Scientist: The target is TsaE, the Zetaproteobacterial tRNA threonylcarbamoyladenosine biosynthesis protein, and its most distinctive feature here is a methionine exposed on an acidic helix. Here are the sequences.
Target: MQFLAVNEAATVEVACGLAARLKAGDVVALHGDLGAGKSFFSRAVMRALGVRDQALPSPTFAIIQEYDADGCRVAHMDWYRLDDAEEIEMLGVRDYFQPPWICLIEWPGRAPALLPGSVISVHLQCCDDHADARRIDIDG
Starting binder, the first parent: NRLLRKGFDFIHRMYQGLARFFRENVAGPVEDVARAIRRARILLRYIDLAIAEAKELAARLGNSEEHRRRIGEKEELRARMRARLAELEARQ

Here is the predicted structure of the unmutated complex.
Amino acid sequence: MQFLAVNEAATVEVACGLAARLKAGDVVALHGDLGAGKSFFSRAVMRALGVRDQALPSPTFAIIQEYDADGCRVAHMDWYRLDDAEEIEMLGVRDYFQPPWICLIEWPGRAPALLPGSVISVHLQCCDDHADARRIDIDG
Amino acid sequence: NRLLRKGFDFIHRMYQGLARFFRENVAGPVEDVARAIRRARILLRYIDLAIAEAKELAARLGNSEEHRRRIGEKEELRARMRARLAELEARQ
């Protein structure tokens, strides 16, 4: 499914639509260049899933932030700074690919082999003529 | 202190992932010694960080007997990783 979000409010609407389809055990992979809005989109999805708390305290080296949500739990991960797919595996990422978790993974290209075959892929692109506009492609 | 306890529990889950990887990929016989050494060094870096964070959180939570026991488990794993790394380095 392809969307043209003309502003941030429209991006939030796309995120809400995705959240409504997600179930425990689902994994969302967020693709896009730096500044494409992956973190903004992730937070919008988490709010729509019912995340109400601030991020749990976690050390920056852990790459995984856990949240309680409505009827599920959310694991938000940013793989950007890890150069070695084995480091990601060492941190136990695969343990989150099952209920009660919904996973949101930024920079999934660092370890594509770790992603399950049922991954939902989101591609975010900036639009040249509007700073807040985004092209959003959701496969899965 | 609910958030601090959740943070302490998160570090324990991270420890479990490190322990599993060590057990499956480093602790037993290996064909590629250089690769096993690299893996062991990375694991040691993460377990050191996990122990430091667990100790800080435990101190803020009151450093109970249970906190000390869980920290001790991580320290024991670190000792096994160090011993295994020394074994692997001796083979090179």
């Amino acid at each position: 499914m392809q969307f043209l979000a003309v502003n941030e409010a429209a991006t939030v609407e796309v995120a809400c639509g995705l959240a409504a389809r997600l179930k425990a055990g689902d994994v969302v992979a967020l693709h896009g260049d730096l500044g494409a809005g992956k973190s903004f989109f992730s937070r919008a999805v988490m709010r729509a899933l019912g995340v109400r708390d601030q991020a749990l305290p976690s050390p920056t080296f852990a790459i995984i932030q856990e949240y309680d949500a409505d009827g599920c739990r959310v694991a938000h991960m940013d793989w950007y700074r890890l150069d070695d797919a084995e480091e990601i595996e060492m941190l136990g990422v695969r343990d989150y690919f099952q209920p009660p978790w919904i996973c949101l993974i930024e920079w999934p290209g660092r370890a594509p082999a770790l992603l399950p075959g049922s991954v939902i892929s989101v591609h975010l692109q900036c639009c040249d003529d509007h700073a807040d506009a985004r092209r959003i492609d959701i496969d899965g | 202190n609910r958030l601090l306890r959740k943070g302490f529990d998160f570090i324990h889950r991270m420890y479990q992932g490190l322990a599993r990887f060590f057990r499956e990929n480093v602790a037993g016989p290996v064909e590629d010694v250089a690769r096993a050494i690299r893996r062991a060094r990375i694991l040691l870096r993460y377990i050191d960080l996990a122990i430091a964070e667990a100790k800080e959180l435990a101190a803020r939570l009151g450093n109970s007997e249970e906190h000390r026991r869980r920290i001790g488990e991580k320290e024991e794993l670190r000792a096994r990783m160090r011993a295994r790394l020394a074994e692997l380095e001796a083979r090179q």
That methionine is M90. What surrounds it?

Colleague: On the target, E86, E87 and E89 crowd around M90, with L91 beside it and D95 and Y96 further along. A loop running from Q54 to F61 forms the other half of the site, next to a strand carrying E66 and D68. The binder lays two helices across all this. Its I42, L43 and F21 cover M90, and several arginines face the acids. Both the structures and the binding changes we discuss are a computer model's predictions; nobody has observed them.

Scientist: Take I42→H first. In helix 2, I42 packs on the target's E87 and M90. How would you characterise the binding outcome?

Colleague: Impaired binding, by prediction, so the parent stays. H42 still packs on M90 but loses E87. Histidine is more polar than isoleucine, which probably suits a methionine less well.

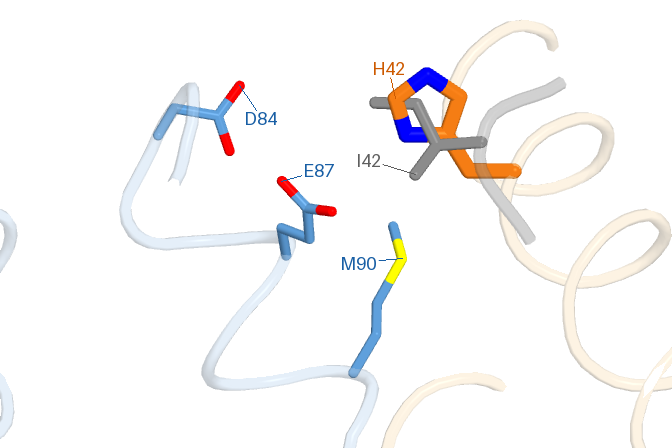
Close-up of I42→H near target residues D84, E87 and M90, with the old side chain in gray, the new one in orange and the target in blue. Here and below, any dashes link polar atoms that lie close in one sampled model; the discussion ignores those that don't recur across predictions.

Scientist: Next is L43→F, also in helix 2, where L43 packs on M90. Is binding to the target preserved in this mutant?

Colleague: No, it's predicted to be much reduced, and the parent is kept. F43 makes only slight contact with M90, although the binder's R39 now also packs on E86. Perhaps the bulkier ring doesn't fit where leucine did.

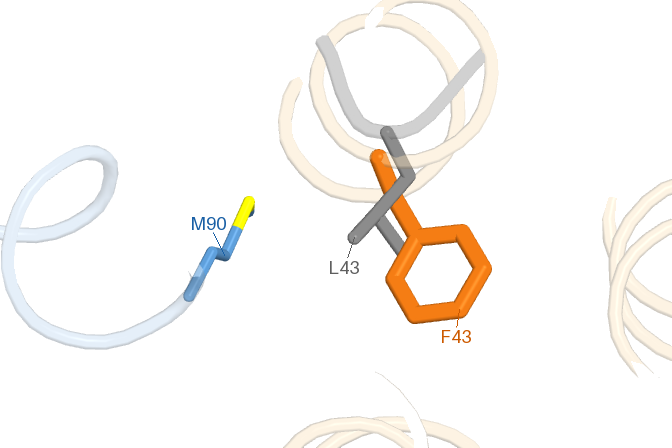
Close-up of L43→F beside the target's M90.

Scientist: On helix 1, F21 packs on the target's E89 and M90. Does F21→I reduce the binder's affinity?

Colleague: Yes, predicted affinity decreases, and the parent is unchanged. I21 keeps M90 but loses E89, and the binder's F10 and I11 shift their packing towards F61. The smaller, non-aromatic side chain likely covers less of the target's helix.

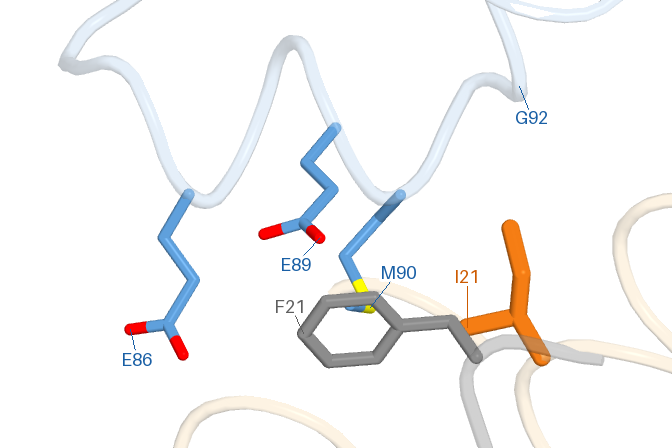
Close-up of F21→I with target residues E86, E89, M90 and G92.

Scientist: Now a double mutant, F10→Y with L49→F. F10, in helix 1, packs on the target's S58, A62, I64 and E66; L49, in helix 2, packs on F61. Would it be a stronger or a weaker candidate?

Colleague: Weaker, the model predicts, so neither mutation is carried forward. The Y10 side chain hydrogen-bonds to the backbone of I64 but no longer packs on S58 or A62. F49 moves from F61 to P59, and the binder's M14 also loses F61. Lost packing may outweigh the new hydrogen bond, but the pair can't be separated here.

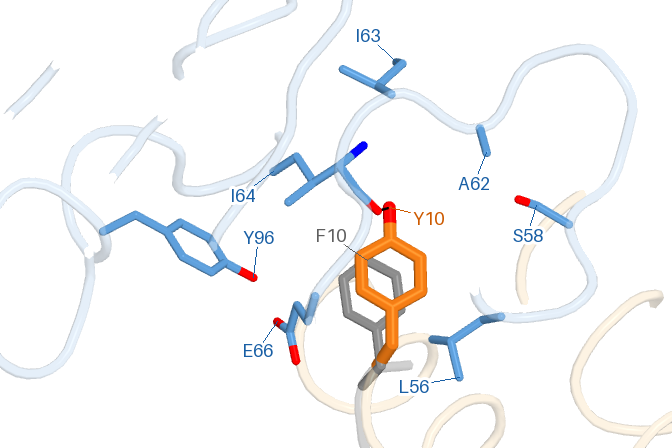
Close-up of F10→Y with target residues L56, S58, A62, I63, I64, E66 and Y96.

Scientist: Another pair: M14→Q and F21→Q, both in helix 1. M14 packs on the target's F61 and L91, F21 on E89 and M90. What binding outcome do you see?

Colleague: Strongly impaired, in the prediction; the parent remains. Q14 gains a hydrogen bond to Y96 but drops L91, while Q21 drops E89. Swapping two greasy side chains for polar ones probably costs hydrophobic contact, though how much each contributes is unclear.

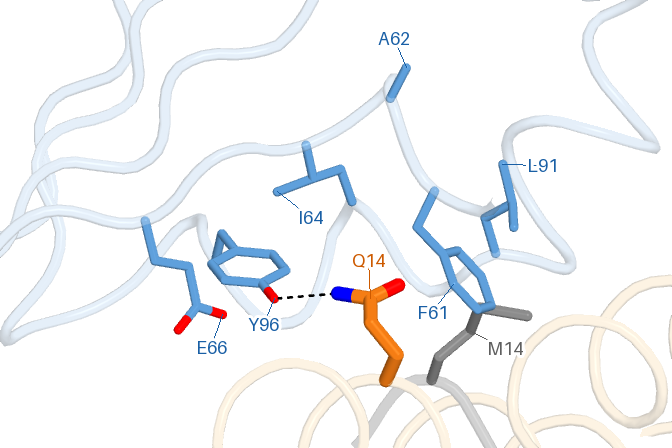
Close-up of M14→Q with target residues F61, A62, I64, E66, L91 and Y96.

Scientist: Then L3→R with A27→E. L3, in helix 1, packs on the target's P57; A27 sits in the binder's loop with no steady target contact. Is binding preserved?

Colleague: Preserved and improved, according to the prediction. This mutant becomes the parent, carrying R3 and E27. The R3 side chain hydrogen-bonds to the backbone of Q54 and A55 and packs on L56, while E27 still touches nothing steadily. The contacts hint at R3, whose polar group can use exposed loop backbone, but the two mutations are never tested apart.

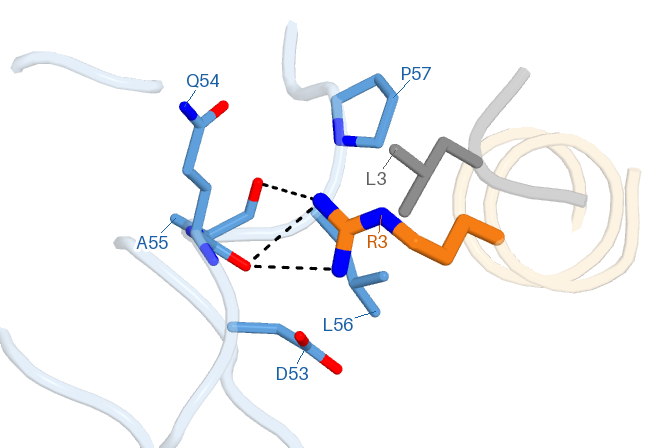
Close-up of L3→R with target residues D53, Q54, A55, L56 and P57.

Scientist: On that parent, R38→N and R39→K go in together. In helix 2, R38 forms salt bridges with the target's D84 and E86; R39 forms one with E86 and packs on M90. Does the pair reduce affinity?

Colleague: Yes, the predicted drop is large, and the parent stands. K39 keeps both of its contacts, whereas N38 has none that lasts. Losing a positive charge opposite two acids is the likeliest cause, though K39 can't be cleared.

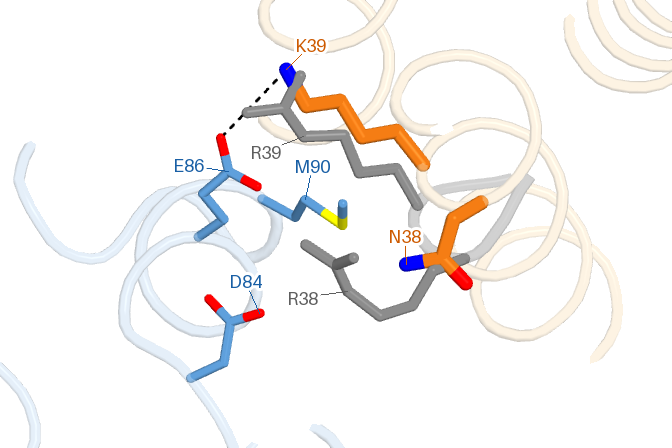
Close-up of R38→N and R39→K with target residues D84, E86 and M90.

Scientist: What about L49→H alone? In this parent, L49 only grazes the target's P59. A stronger or a weaker candidate?

Colleague: Weaker, by prediction, so L49 stays. H49 actually packs on F61, while the binder's R38 loses its salt bridge with E86. A gained contact alongside a worse result means the contacts don't clearly explain this one.

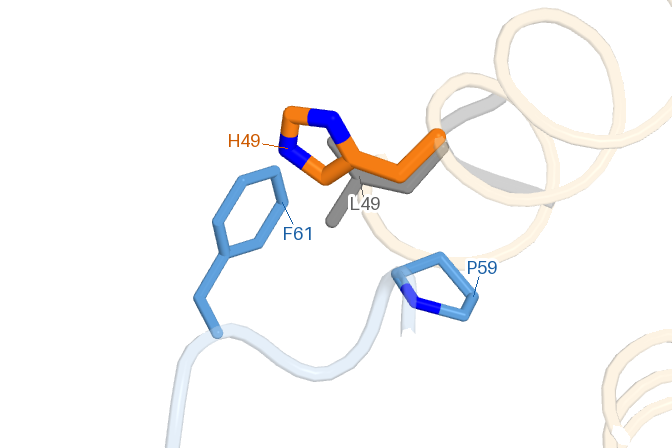
Close-up of L49→H with target residues P59 and F61.

Scientist: Back to position 3, with R3→K. R3 hydrogen-bonds to the backbone of Q54 and A55 and packs on L56. How does binding come out?

Colleague: Essentially unchanged, the model predicts, and the parent keeps R3. K3 has only light contact with Q54 and L56. Both side chains are positive, so charge may matter more here than those particular hydrogen bonds.

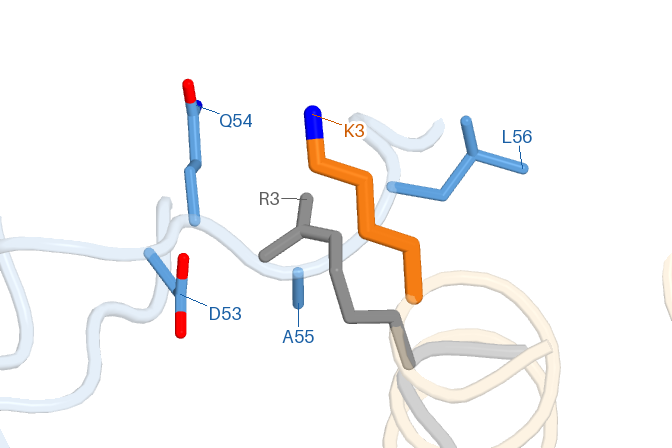
Close-up of R3→K with target residues D53, Q54, A55 and L56.

Scientist: K6→E reverses a charge in helix 1. K6 packs on the target's L56 and forms a salt bridge with D68. Is binding preserved?

Colleague: Yes, essentially preserved in the prediction, and the parent keeps K6. E6 now sits near D68 with the same charge, which should be unfavourable. Elsewhere, the binder's L49 and E53 gain hydrogen bonds to T60, while R38 loses E86. Gains at the loop may offset the lost salt bridge.

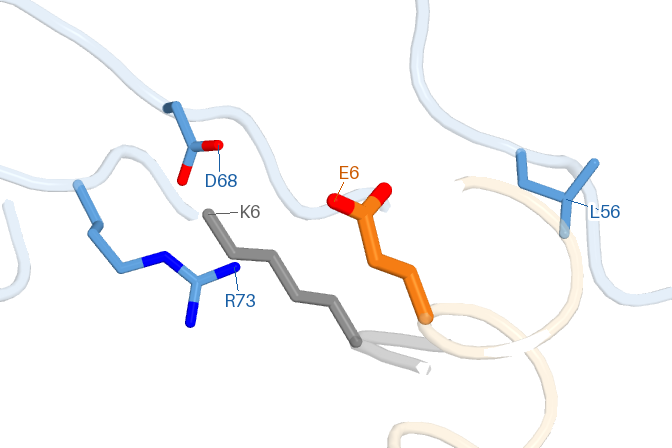
Close-up of K6→E with target residues L56, D68 and R73.

Scientist: Now F10→P. F10 currently packs on the target's S58, I64 and E66. Does the mutation reduce affinity?

Colleague: Yes, affinity is predicted to fall, so F10 stays. P10 reaches only E66, the whole binder shifts, and K6 loses its salt bridge with D68. Proline tends to disrupt helices, which is a plausible cause in the middle of helix 1.

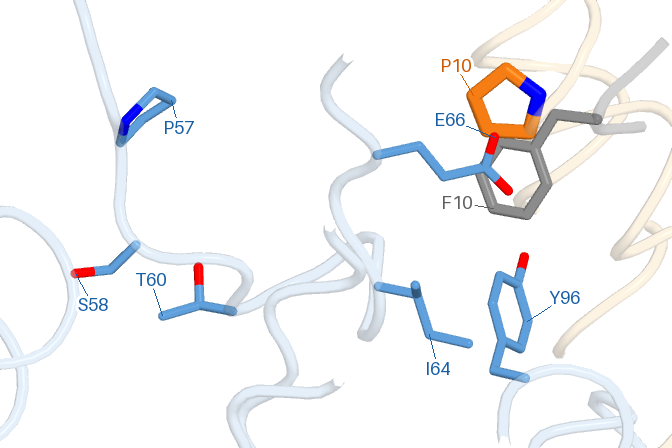
Close-up of F10→P with target residues P57, S58, T60, I64, E66 and Y96.

Scientist: G17→R, also in helix 1: G17 has just a light touch on the target's M90 and G92. Would this mutant be stronger or weaker?

Colleague: Stronger, by prediction, and it becomes the parent, adding R17 to R3 and E27. R17 forms a salt bridge with D95, hydrogen-bonds to Y96 and to the backbone of L91, and packs along that stretch. A long, positive side chain probably suits this acidic end better than glycine, which has none.

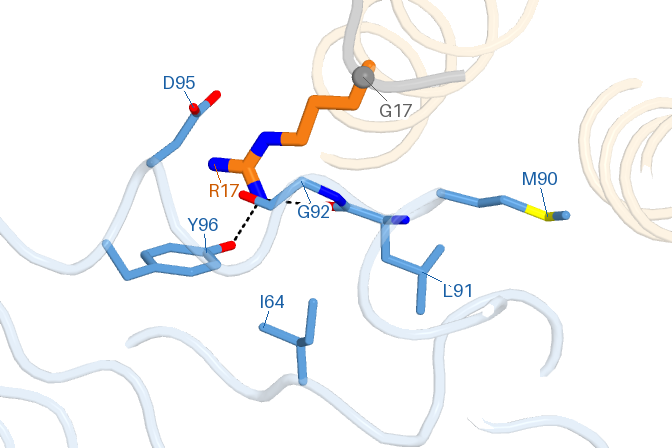
Close-up of G17→R with target residues I64, M90, L91, G92, D95 and Y96.

Scientist: In the new parent, L18 packs on the target's F61 and M90, and A50 on F61. What does L18→Q with A50→G do to binding?

Colleague: It's impaired in the prediction; the parent holds. Q18 just brushes F61 and G50 just brushes T60. Less hydrophobic surface against F61 and M90 is a reasonable explanation, shared between the two mutations.

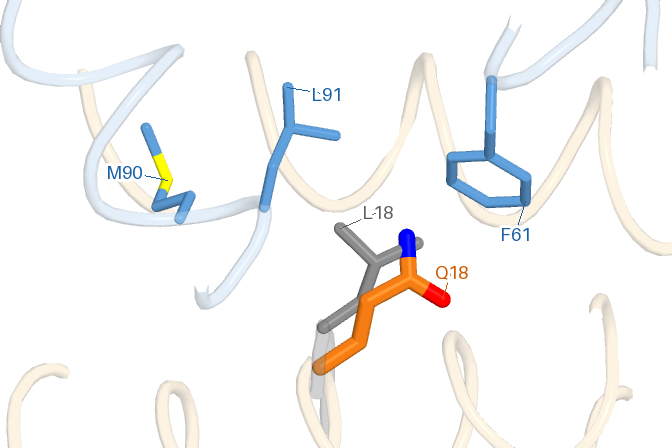
Close-up of L18→Q with target residues F61, M90 and L91.

Scientist: Next, M14→L plus E53→I. M14 packs on the target's F61 and I64. E53, in helix 2, hydrogen-bonds to S58 and T60, including T60's backbone, and packs on S58 and P59. Is binding preserved?

Colleague: No, it's predicted to be reduced, and the parent is retained. L14 makes slight contact with F61 and L91, I53 with F61 alone. Isoleucine can't replace the glutamate's hydrogen bonds, but L14 may contribute too.

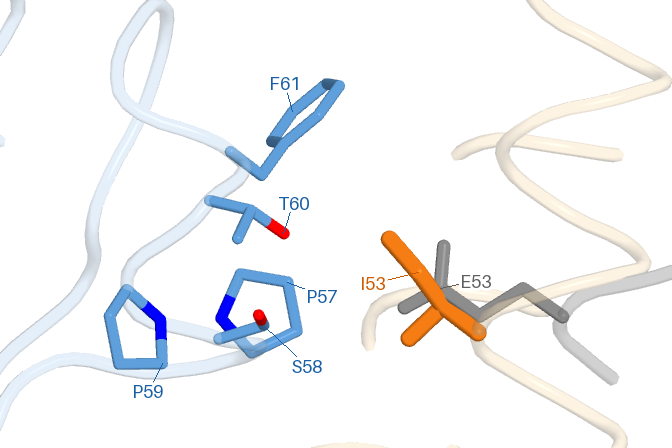
Close-up of E53→I with target residues P57, S58, P59, T60 and F61.

Scientist: R39→M comes by itself. R39 packs on the target's E86 and M90 and forms a salt bridge with E86. Does affinity suffer?

Colleague: Yes, the model expects lower affinity, so R39 remains. M39 packs on the same two residues but has no charge, so the lost salt bridge is the likely reason.

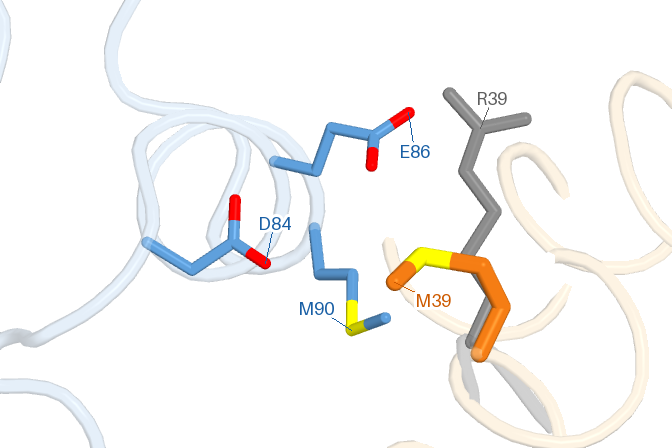
Close-up of R39→M with target residues D84, E86 and M90.

Scientist: And E53→L alone, given those contacts with S58, P59 and T60?

Colleague: A much weaker candidate, by prediction; the parent keeps E53. L53 packs on F61 instead. With only this position changed, losing the polar contacts to the loop looks costly.

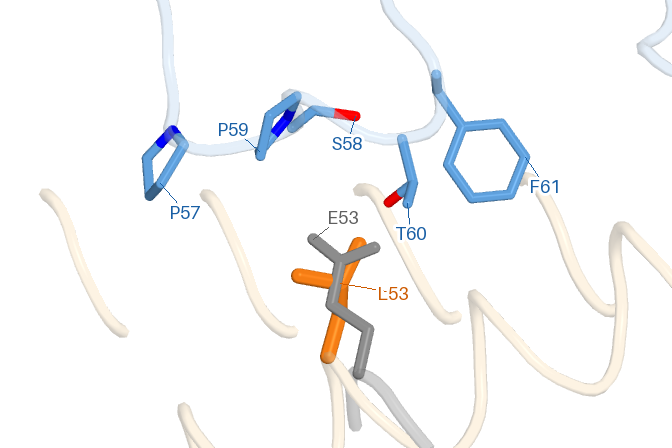
Close-up of E53→L with target residues P57, S58, P59, T60 and F61.

Scientist: One more pair: F10→Y with Y46→K. F10 packs on the target's S58, F61, I64 and E66. Y46, in helix 2, packs on F61, E87 and L91 and hydrogen-bonds to E87. How would you characterise binding?

Colleague: Severely impaired, the model predicts, so neither is adopted. Y10 gains a hydrogen bond to the I64 backbone but loses F61. K46 hydrogen-bonds to the F61 backbone, yet no longer packs on F61 or L91. Lysine lacks tyrosine's aromatic ring, a likely part of the loss, though the effects remain mixed.

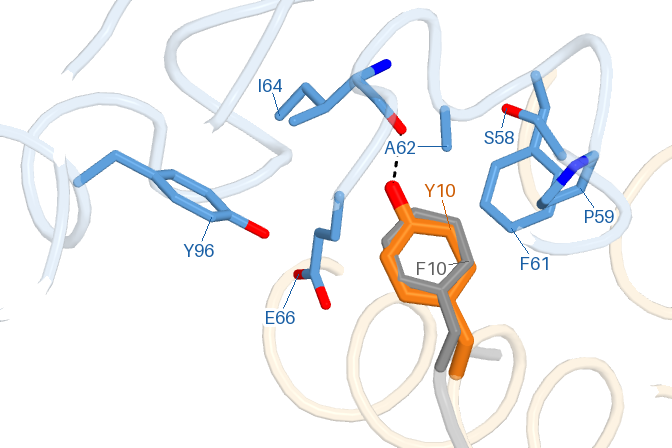
Close-up of F10→Y with target residues S58, P59, F61, A62, I64, E66 and Y96.

Scientist: So which design ends up best?

Colleague: The parent with R3, E27 and R17, predicted to bind far better than the starting binder.
Final binder: NRRLRKGFDFIHRMYQRLARFFRENVEGPVEDVARAIRRARILLRYIDLAIAEAKELAARLGNSEEHRRRIGEKEELRARMRARLAELEARQ

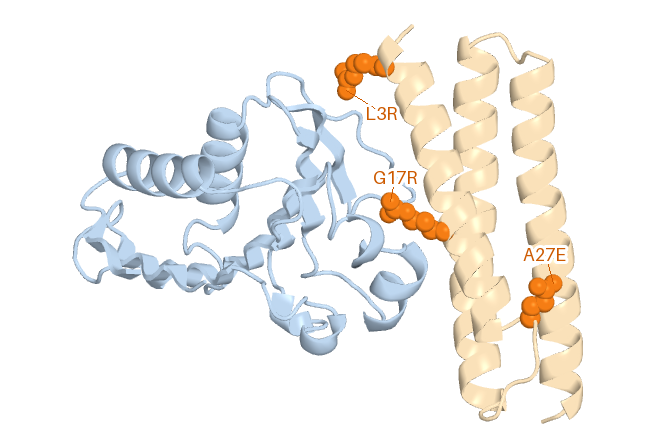
The whole final complex, with the target in pale blue, the binder in pale orange and the side chains that differ from the start as orange spheres.

Scientist: What does this target want from a binder, then?

Colleague: The predictions favor a greasy patch ringed by positive charge. Around M90, keep hydrophobic side chains that fit: isoleucine at 42, leucine at 43, phenylalanine at 21. Bigger isn't automatically better, as F43 shows. Phenylalanine at 10 serves the loop and strand; proline does worse there, and tyrosine appears only in losing pairs. Leucine at 18, methionine at 14 and tyrosine at 46 also look worth keeping, but their evidence comes from pairs.

Opposite the acids, favor arginine: at 17 for D95 and at 39 for E86, with 38 probably similar for D84. At 53, keep glutamate for the S58–T60 loop, since a greasy replacement forfeits its hydrogen bonds. Position 3 accepts arginine or lysine, and position 6 tolerates even a reversed charge. Above all, avoid polar swaps over M90 and neutral ones beside the acids.